Mutating a minibinder against a Paenibacillus DUF2577 protein

The surface this binder covers on the DUF2577 domain-containing protein from Paenibacillus has two parts: a helix near the N-terminus, lined with aliphatic side chains and arginines, and an adjoining patch of loops and strands with aromatic and acidic residues. The 90-residue minibinder lays its second helix across both, while its strands meet the target helix. Nothing here rests on binding experiments; every structure and effect is a prediction.

Target sequence: MQLIEGGGVSKLRDVIRQLGYNKDVDIEVGTVTAPLPDINVQLDDVNFVLEAEDCAVCEHLRAHEREVSINGKDTTITFKDALKVGDRVAVVMFSAGQRYLILDRI

Starting binder: SEEEKYERLREILKGMSVRKRLLAYRIADVLEKFARENGLELEIEADVDDDGRPIVVFRLLDDGKVVYVIEVDIDPDNDDIDISDYVVNQ

Folding the sequences together gives this model.
């Protein structure tokens, strides 16, 4: 009863309304809970799992190839998927909250 | 249970953008904490507002009686964030 009469609802309403405001860009932290290609990332500050369709993954964290010169010879180095279950990652929210980028391990 | 509420929320929000899904989860987290701190129960349901638009409804209950309601628009054709709330008079 005091909650409803004492202005507690007004403070709750303010918090909820703030959650509705869009940010242009934000950085959050999460934990990998399923590996590539069907990556899942549990966010720290909300009980929510980002799924593969929600995320872009930076190239350096995905399997890729690079050409290098070793002793004057062109050589291809193959990099494997870097992300493992339990890895801590920085995640960038962008496109008005419509997309997420897994930036790097932390 | 809290787990059951979040699984229900996931089902209600199926097909929504990550923006709307995450917003609803943040609201649920805030309300769950608020409810625990104030001896209230939280109820989450799919519903339709007075204009026939699909919504997810968060209700706070005091001893089984609804005292506060938050409604979030989940129309897939609406890109805006629409949140409304009201106190239920006793």
């Amino acid at each position: 009863m005091q909650l409803i009469e004492g202005g507690g609802v007004s403070k709750l309403r303010d918090v909820i309304r703030q959650l509705g405001y869009n940010k242009d860009v934000d950085i959050e932290v999460g934990t990998v809970t399923a590996p590539l290609p069907d990556i899942n990332v549990q966010l720290d500050d909300v009980n929510f799992v980002l799924e593969a369709e929600d995320c872009a993954v930076c190239e350096h964290l995905r399997a890729h190839e690079r050409e290098v010169s070793i002793n004057g010879k062109d050589t291809t180095i193959t990099f494997k998927d870097a992300l493992k279950v339990g890895d801590r990652v920085a995640v960038v929210m962008f496109s008005a909250g419509q997309r997420y980028l897994i930036l790097d391990r932390i | 249970s809290e787990e059951e509420k979040y699984e229900r929320l996931r089902e209600i929000l199926k097909g929504m953008s990550v923006r709307k899904r995450l917003l609803a989860y943040r609201i649920a987290d805030v309300l769950e904490k608020f409810a625990r701190e104030n001896g209230l129960e939280l109820e989450i349901e799919a519903d339709v507002d007075d204009d026939g638009r699909p919504i997810v409804v968060f209700r706070l209950l005091d001893d089984g009686k609804v005292v506060y309601v938050i409604e979030v628009d989940i129309d897939p054709d609406n890109d805006d964030i629409d949140i409304s709330d009201y106190v239920v008079n006793q």

Each round mutates the baseline, meaning the best design so far, and is compared with it.

The first round makes R26Y in the binder's second helix, and predicted binding is weaker. The arginine lies against target L19 and V46 and forms a salt bridge with target E28. Tyrosine keeps the hydrophobic contacts but loses the bridge, and a rigid ring may fit here less well than a flexible chain.

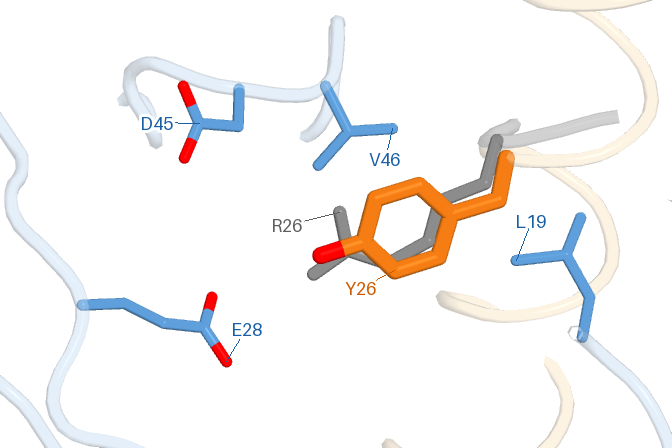
R26Y with target L19, E28, D45 and V46; in the close-ups the old side chain is gray, the new one orange and the target's residues blue. Throughout, dashed lines are the polar contacts of just the one model drawn; a bond that most other predictions lack is treated as absent in the text.

With R19P, earlier in the same helix, predicted affinity falls sharply. Binder R19 rests against target G97, whereas the variant cannot be placed reliably on the target. Proline has no amide hydrogen and restricts the backbone, so it plausibly disturbs the helix where it meets this loop.

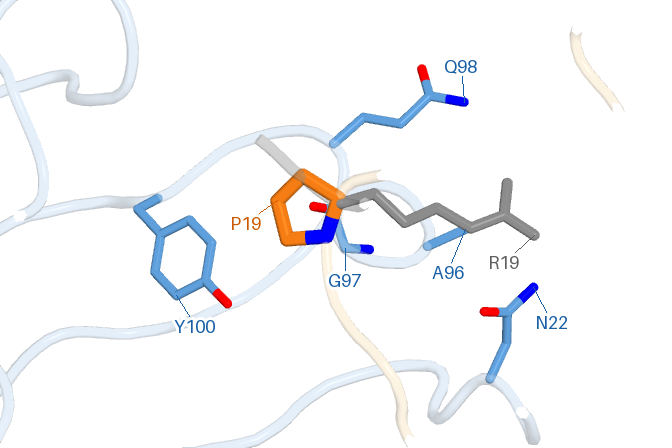
R19P, laid onto the earlier design's pose, with target N22, A96, G97, Q98 and Y100.

L23Y, one turn along, leaves predicted binding about the same. The leucine touches target L19; tyrosine does too, and also reaches target G20 and hydrogen-bonds to the backbone of target I16. Contacts lost elsewhere, including binder I81 against that same glycine, may offset the gain. The baseline keeps leucine.

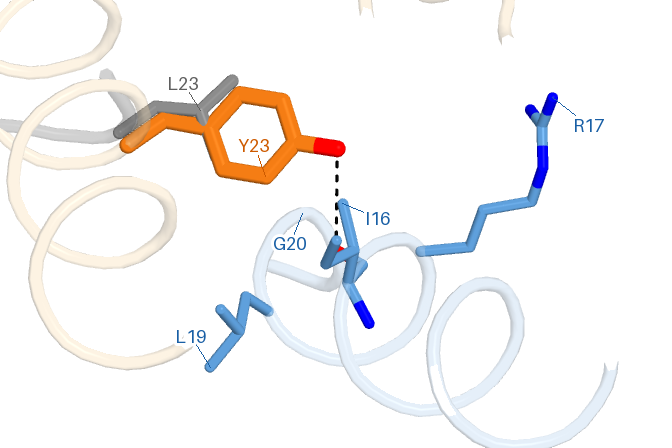
L23Y with target I16, R17, L19 and G20.

R21D, also in the second helix, is expected to reduce affinity greatly. The arginine leans on target F48 and pairs with target D54, and with aspartate no convincing bound arrangement emerges. A short acidic side chain would offer the ring little cover and face a like charge.

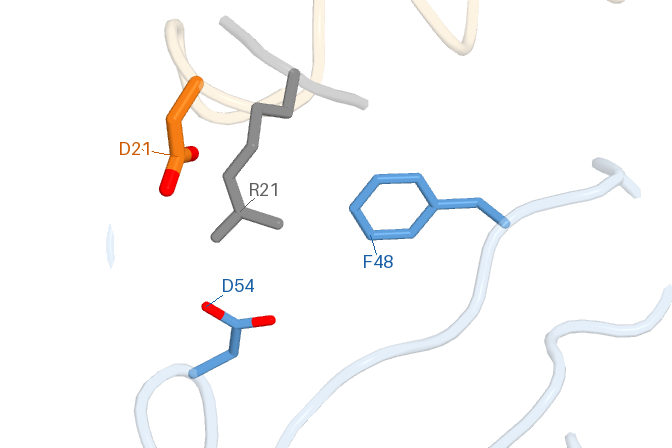
R21D, laid onto the earlier design's pose, with target F48 and D54.

V18A, near the start of that helix, underperforms in silico. Valine nestles among target F48, D54, Q98 and Y100, but alanine reaches only Y100. A lone methyl group seems too small to fill the space.

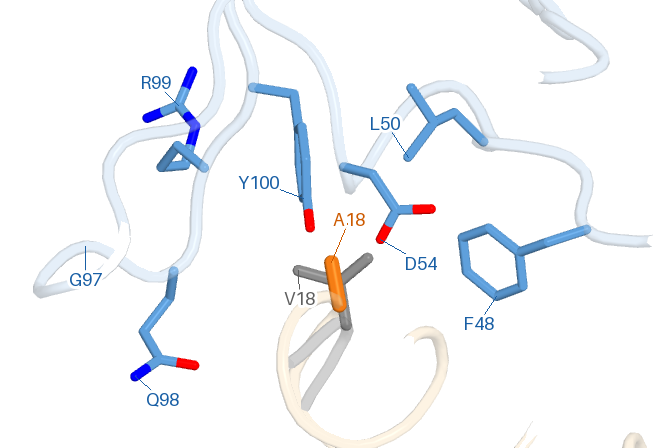
V18A with target F48, L50, D54, G97, Q98, R99 and Y100.

The next round tries R26Q, and predicted affinity holds steady, so arginine stays. Glutamine preserves the contacts with target L19 and V46 without the bridge to target E28. That bridge therefore looks dispensable when the replacement is flexible and polar, and its loss alone is unlikely to explain the tyrosine result.

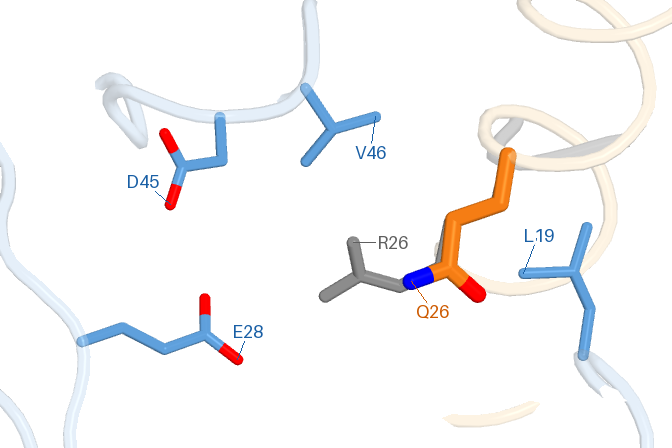
R26Q with target L19, E28, D45 and V46.

For V18A/R26E/D29N, all in the second helix, predicted binding is weaker. Alanine again loses target F48 and Q98. Glutamate gives up target V46 and brings a negative charge close to target E28. Binder D29 had touched target V46 and hydrogen-bonded to the backbone of target N47, while asparagine only grazes target D45 and V46. Since V18A is already unfavorable alone, the cost of the other two is unclear.

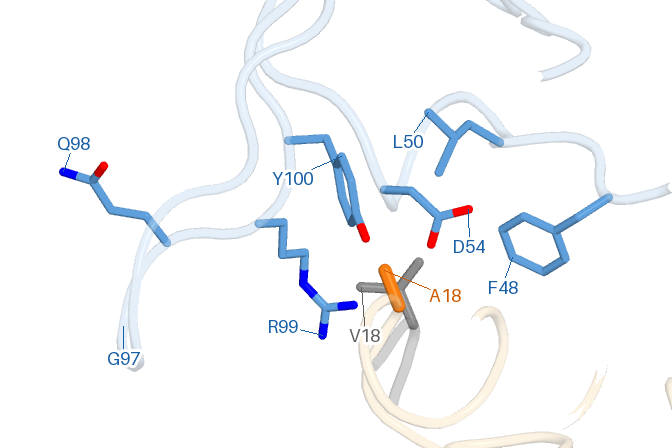
V18A from the triple mutant, with target F48, L50, D54, G97, Q98, R99 and Y100.

R26M/D29Y/V87A underperforms badly in silico, yielding no dependable model of the complex. The helix mutations remove the side chains that bond to target E28 and N47, and V87A, in the binder's fourth strand, shortens one that touches target V9. Any of them could be responsible.

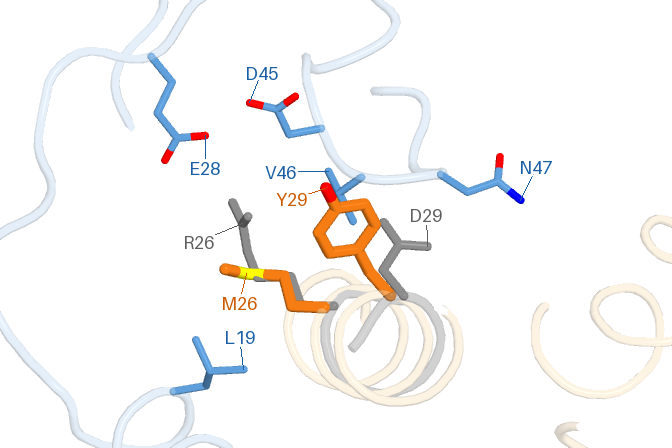
R26M and D29Y with target L19, E28, D45, V46 and N47.

With R26V alone, predicted affinity falls steeply. Valine still touches target L19 and V46, though it cannot pair with target E28. Nearby, binder L22 loses target L43 and Y100, and binder L23 loses target L19. A short, beta-branched residue, which helices accommodate poorly, may change how this whole stretch sits.

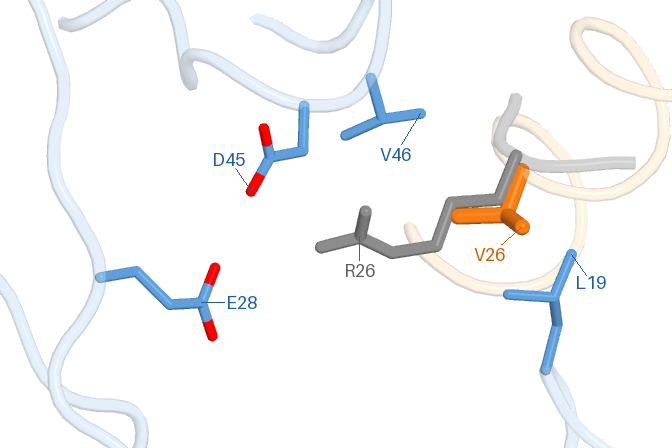
R26V with target L19, E28, D45 and V46.

D85Q, in the fourth strand, is expected to enhance affinity and becomes the baseline. The aspartate forms salt bridges with target R13 and R17. Glutamine gives those up, hydrogen-bonds to the backbone of target R13, and lies against both that residue and target I16. Exposed salt bridges are often worth little in water, and a longer, neutral side chain apparently suits this partly hydrophobic helix face better.

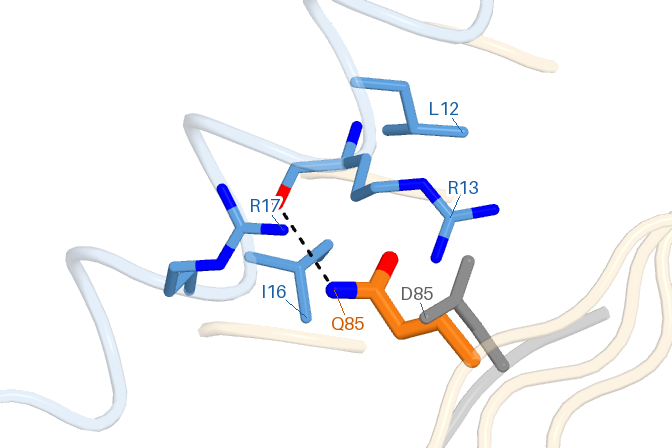
D85Q with target L12, R13, I16 and R17.

Next comes R19L/R21Q/Y86R, for which predicted binding is much weaker and no trustworthy pose is found. In the baseline, binder R19 hydrogen-bonds to target N22 and touches target G97 and Q98, binder R21 pairs with target D54, and binder Y86, in the fourth strand, just brushes target R13. Losing both helix arginines is a plausible cause, but a new positive charge near target R13 could also contribute.

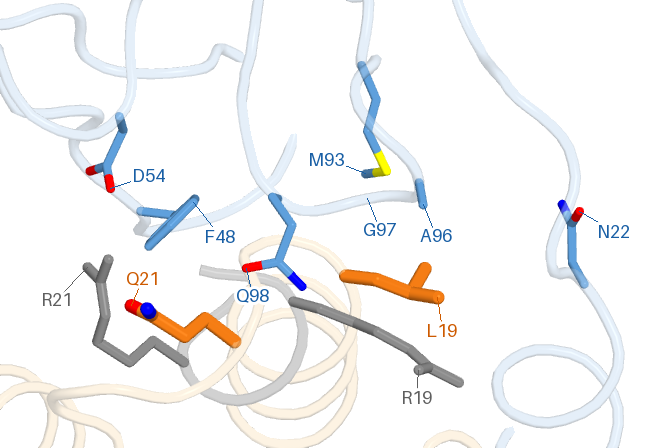
R19L and R21Q with target N22, F48, D54, M93, A96, G97 and Q98.

Y25F, in the second helix, makes no appreciable difference to predicted affinity and is not kept. Tyrosine contacts target N47 and F48, and phenylalanine retains only F48. The ring appears sufficient without its hydroxyl.

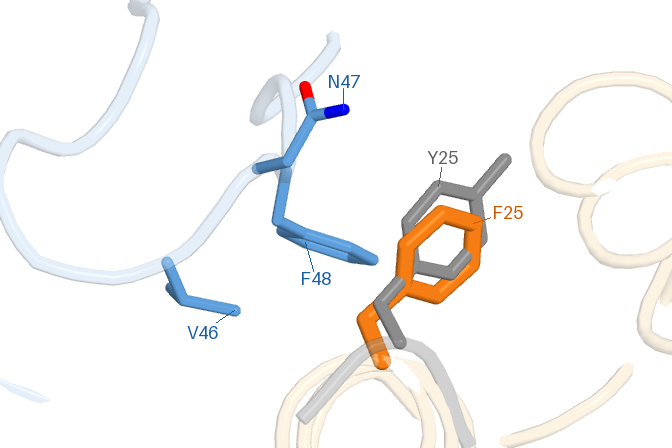
Y25F with target V46, N47 and F48.

L40M, in the loop after that helix, performs about as well as the baseline in silico and is also set aside. Leucine touches target M1 and L3, methionine only L3. Either hydrophobic side chain seems adequate beside the target's N-terminus.

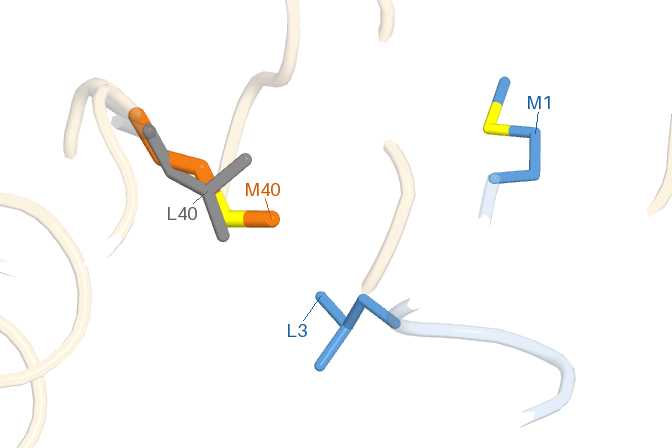
L40M with target M1 and L3.

With E32I, in the second helix, predicted affinity rises, and the mutation joins D85Q in the baseline. Neither glutamate nor isoleucine makes a persistent contact with the target. Binder Y6, in the first helix, regains its contact with target N47, but the contacts do not really explain the improvement.

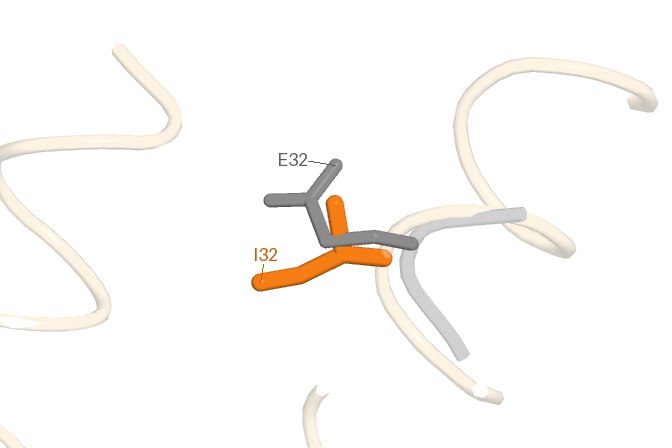
E32I, with no target residue close enough to be drawn.

Q90N, at the binder's C-terminus, leaves predicted binding unchanged, and the baseline stands. Neither amide holds on to the target in these models, so shortening the side chain has little to disturb.

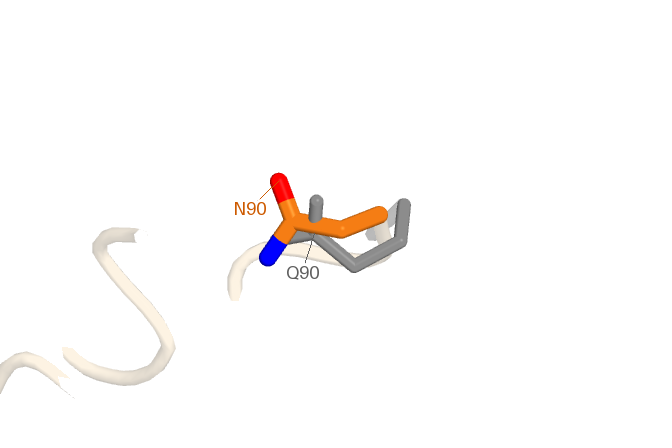
Q90N, with no target residue close enough to be drawn.

R26F is expected to reduce affinity markedly. Phenylalanine keeps target L19 and V46 and adds target D45, but loses the bridge to target E28. As with tyrosine, binder V18 also comes away from target F48. The likely reading is that a ring fits poorly beside these acidic residues and unsettles the neighboring packing.

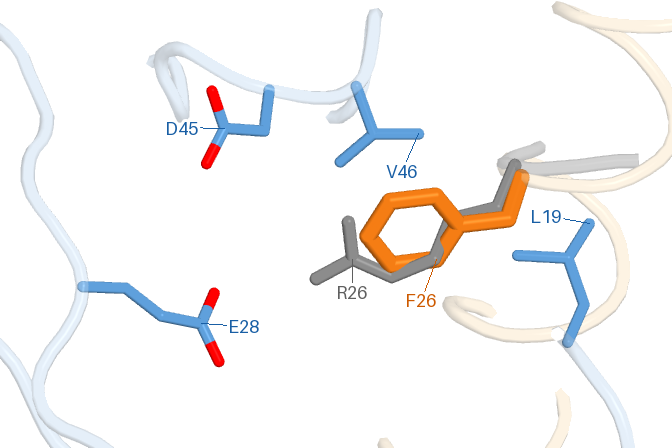
R26F with target L19, E28, D45 and V46.

L22V/Y25F/Q90N outperforms the baseline in silico, and all three mutations are carried forward. In the second helix, binder L22 had touched target L43, V46, F48 and Y100, whereas valine meets only F48. The ring at binder position 25 stays on target F48, and the terminal residue remains free. Meanwhile binder V18 gains target R99, binder R19 gains target M93, and binder F34 gains target G8. Y25F and Q90N were each neutral alone, which hints that the smaller valine lets the helix settle differently, but L22V is never tested by itself and the benefit belongs to the combination.

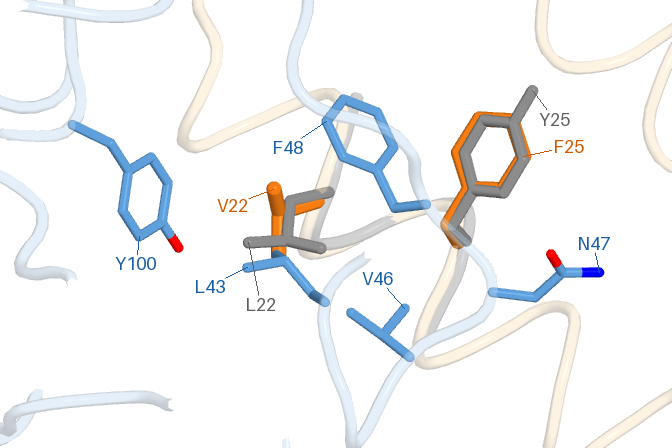
L22V and Y25F with target L43, V46, N47, F48 and Y100.

After V87I, in the fourth strand, predicted affinity is essentially level, and valine is retained. Isoleucine turns a glancing contact with target V9 into a firmer one, which seems to count for little at this edge of the interface.

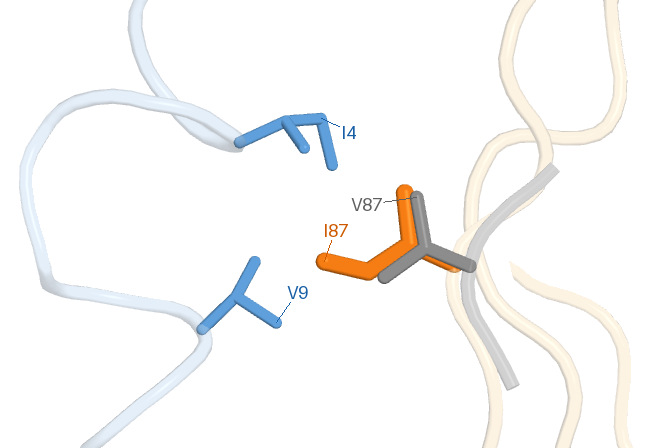
V87I with target I4 and V9.

D77N, in a binder loop, is expected to leave affinity as it is and is not adopted. Neither side chain engages the target consistently, so the charge here appears unimportant.

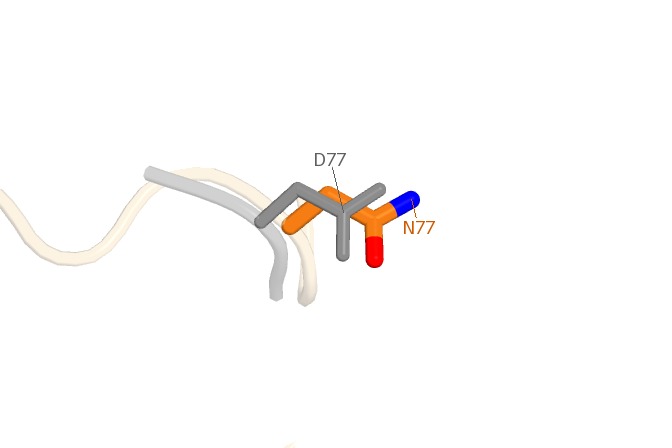
D77N, with no target residue close enough to be drawn.

The best design overall carries L22V/Y25F/E32I/D85Q/Q90N. Its predicted binding is much stronger than that of the starting binder, and its interface is modelled with confidence.

Final binder: SEEEKYERLREILKGMSVRKRVLAFRIADVLIKFARENGLELEIEADVDDDGRPIVVFRLLDDGKVVYVIEVDIDPDNDDIDISQYVVNN

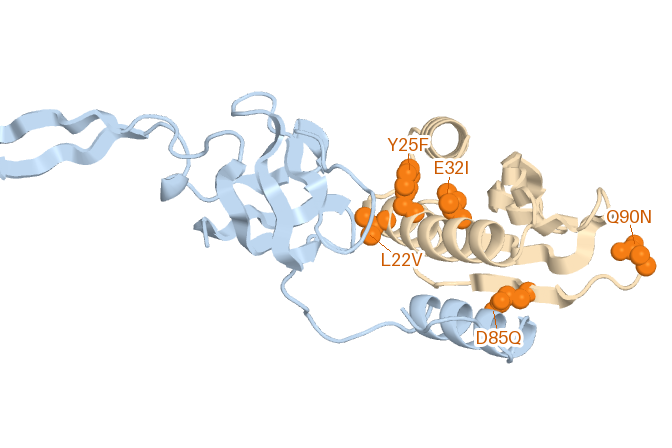
The whole final complex, with the target pale blue, the binder pale orange and the side chains that differ from the start as orange spheres.

The predictions favor a binder that surrounds target F48 from its second helix, with a hydrophobic residue larger than alanine at position 18, an arginine at 21 that also reaches target D54, and an aromatic ring at 25. Valine serves at binder position 22, at least alongside F25 and N90. Binder R19 holds the target's A96 and G97 loop, and binder D29 bonds to the backbone of target N47, though no conservative change isolates either. Binder position 26, between target L19, V46 and E28, does best with a long, flexible, polar side chain such as arginine or glutamine.

Along the target helix, the models keep hydrophobic binder residues, including I27, V30, L31, F34 and Y68, over target V9, L12, V15 and I16, and prefer glutamine to aspartate at binder position 85. They also prefer isoleucine to glutamate at 32, for reasons the contacts leave open. The binder substitutions they disfavor are alanine at 18, proline at 19, aspartate at 21, and aromatic rings or valine at 26, while conservative changes at the rim offer little predicted gain on their own.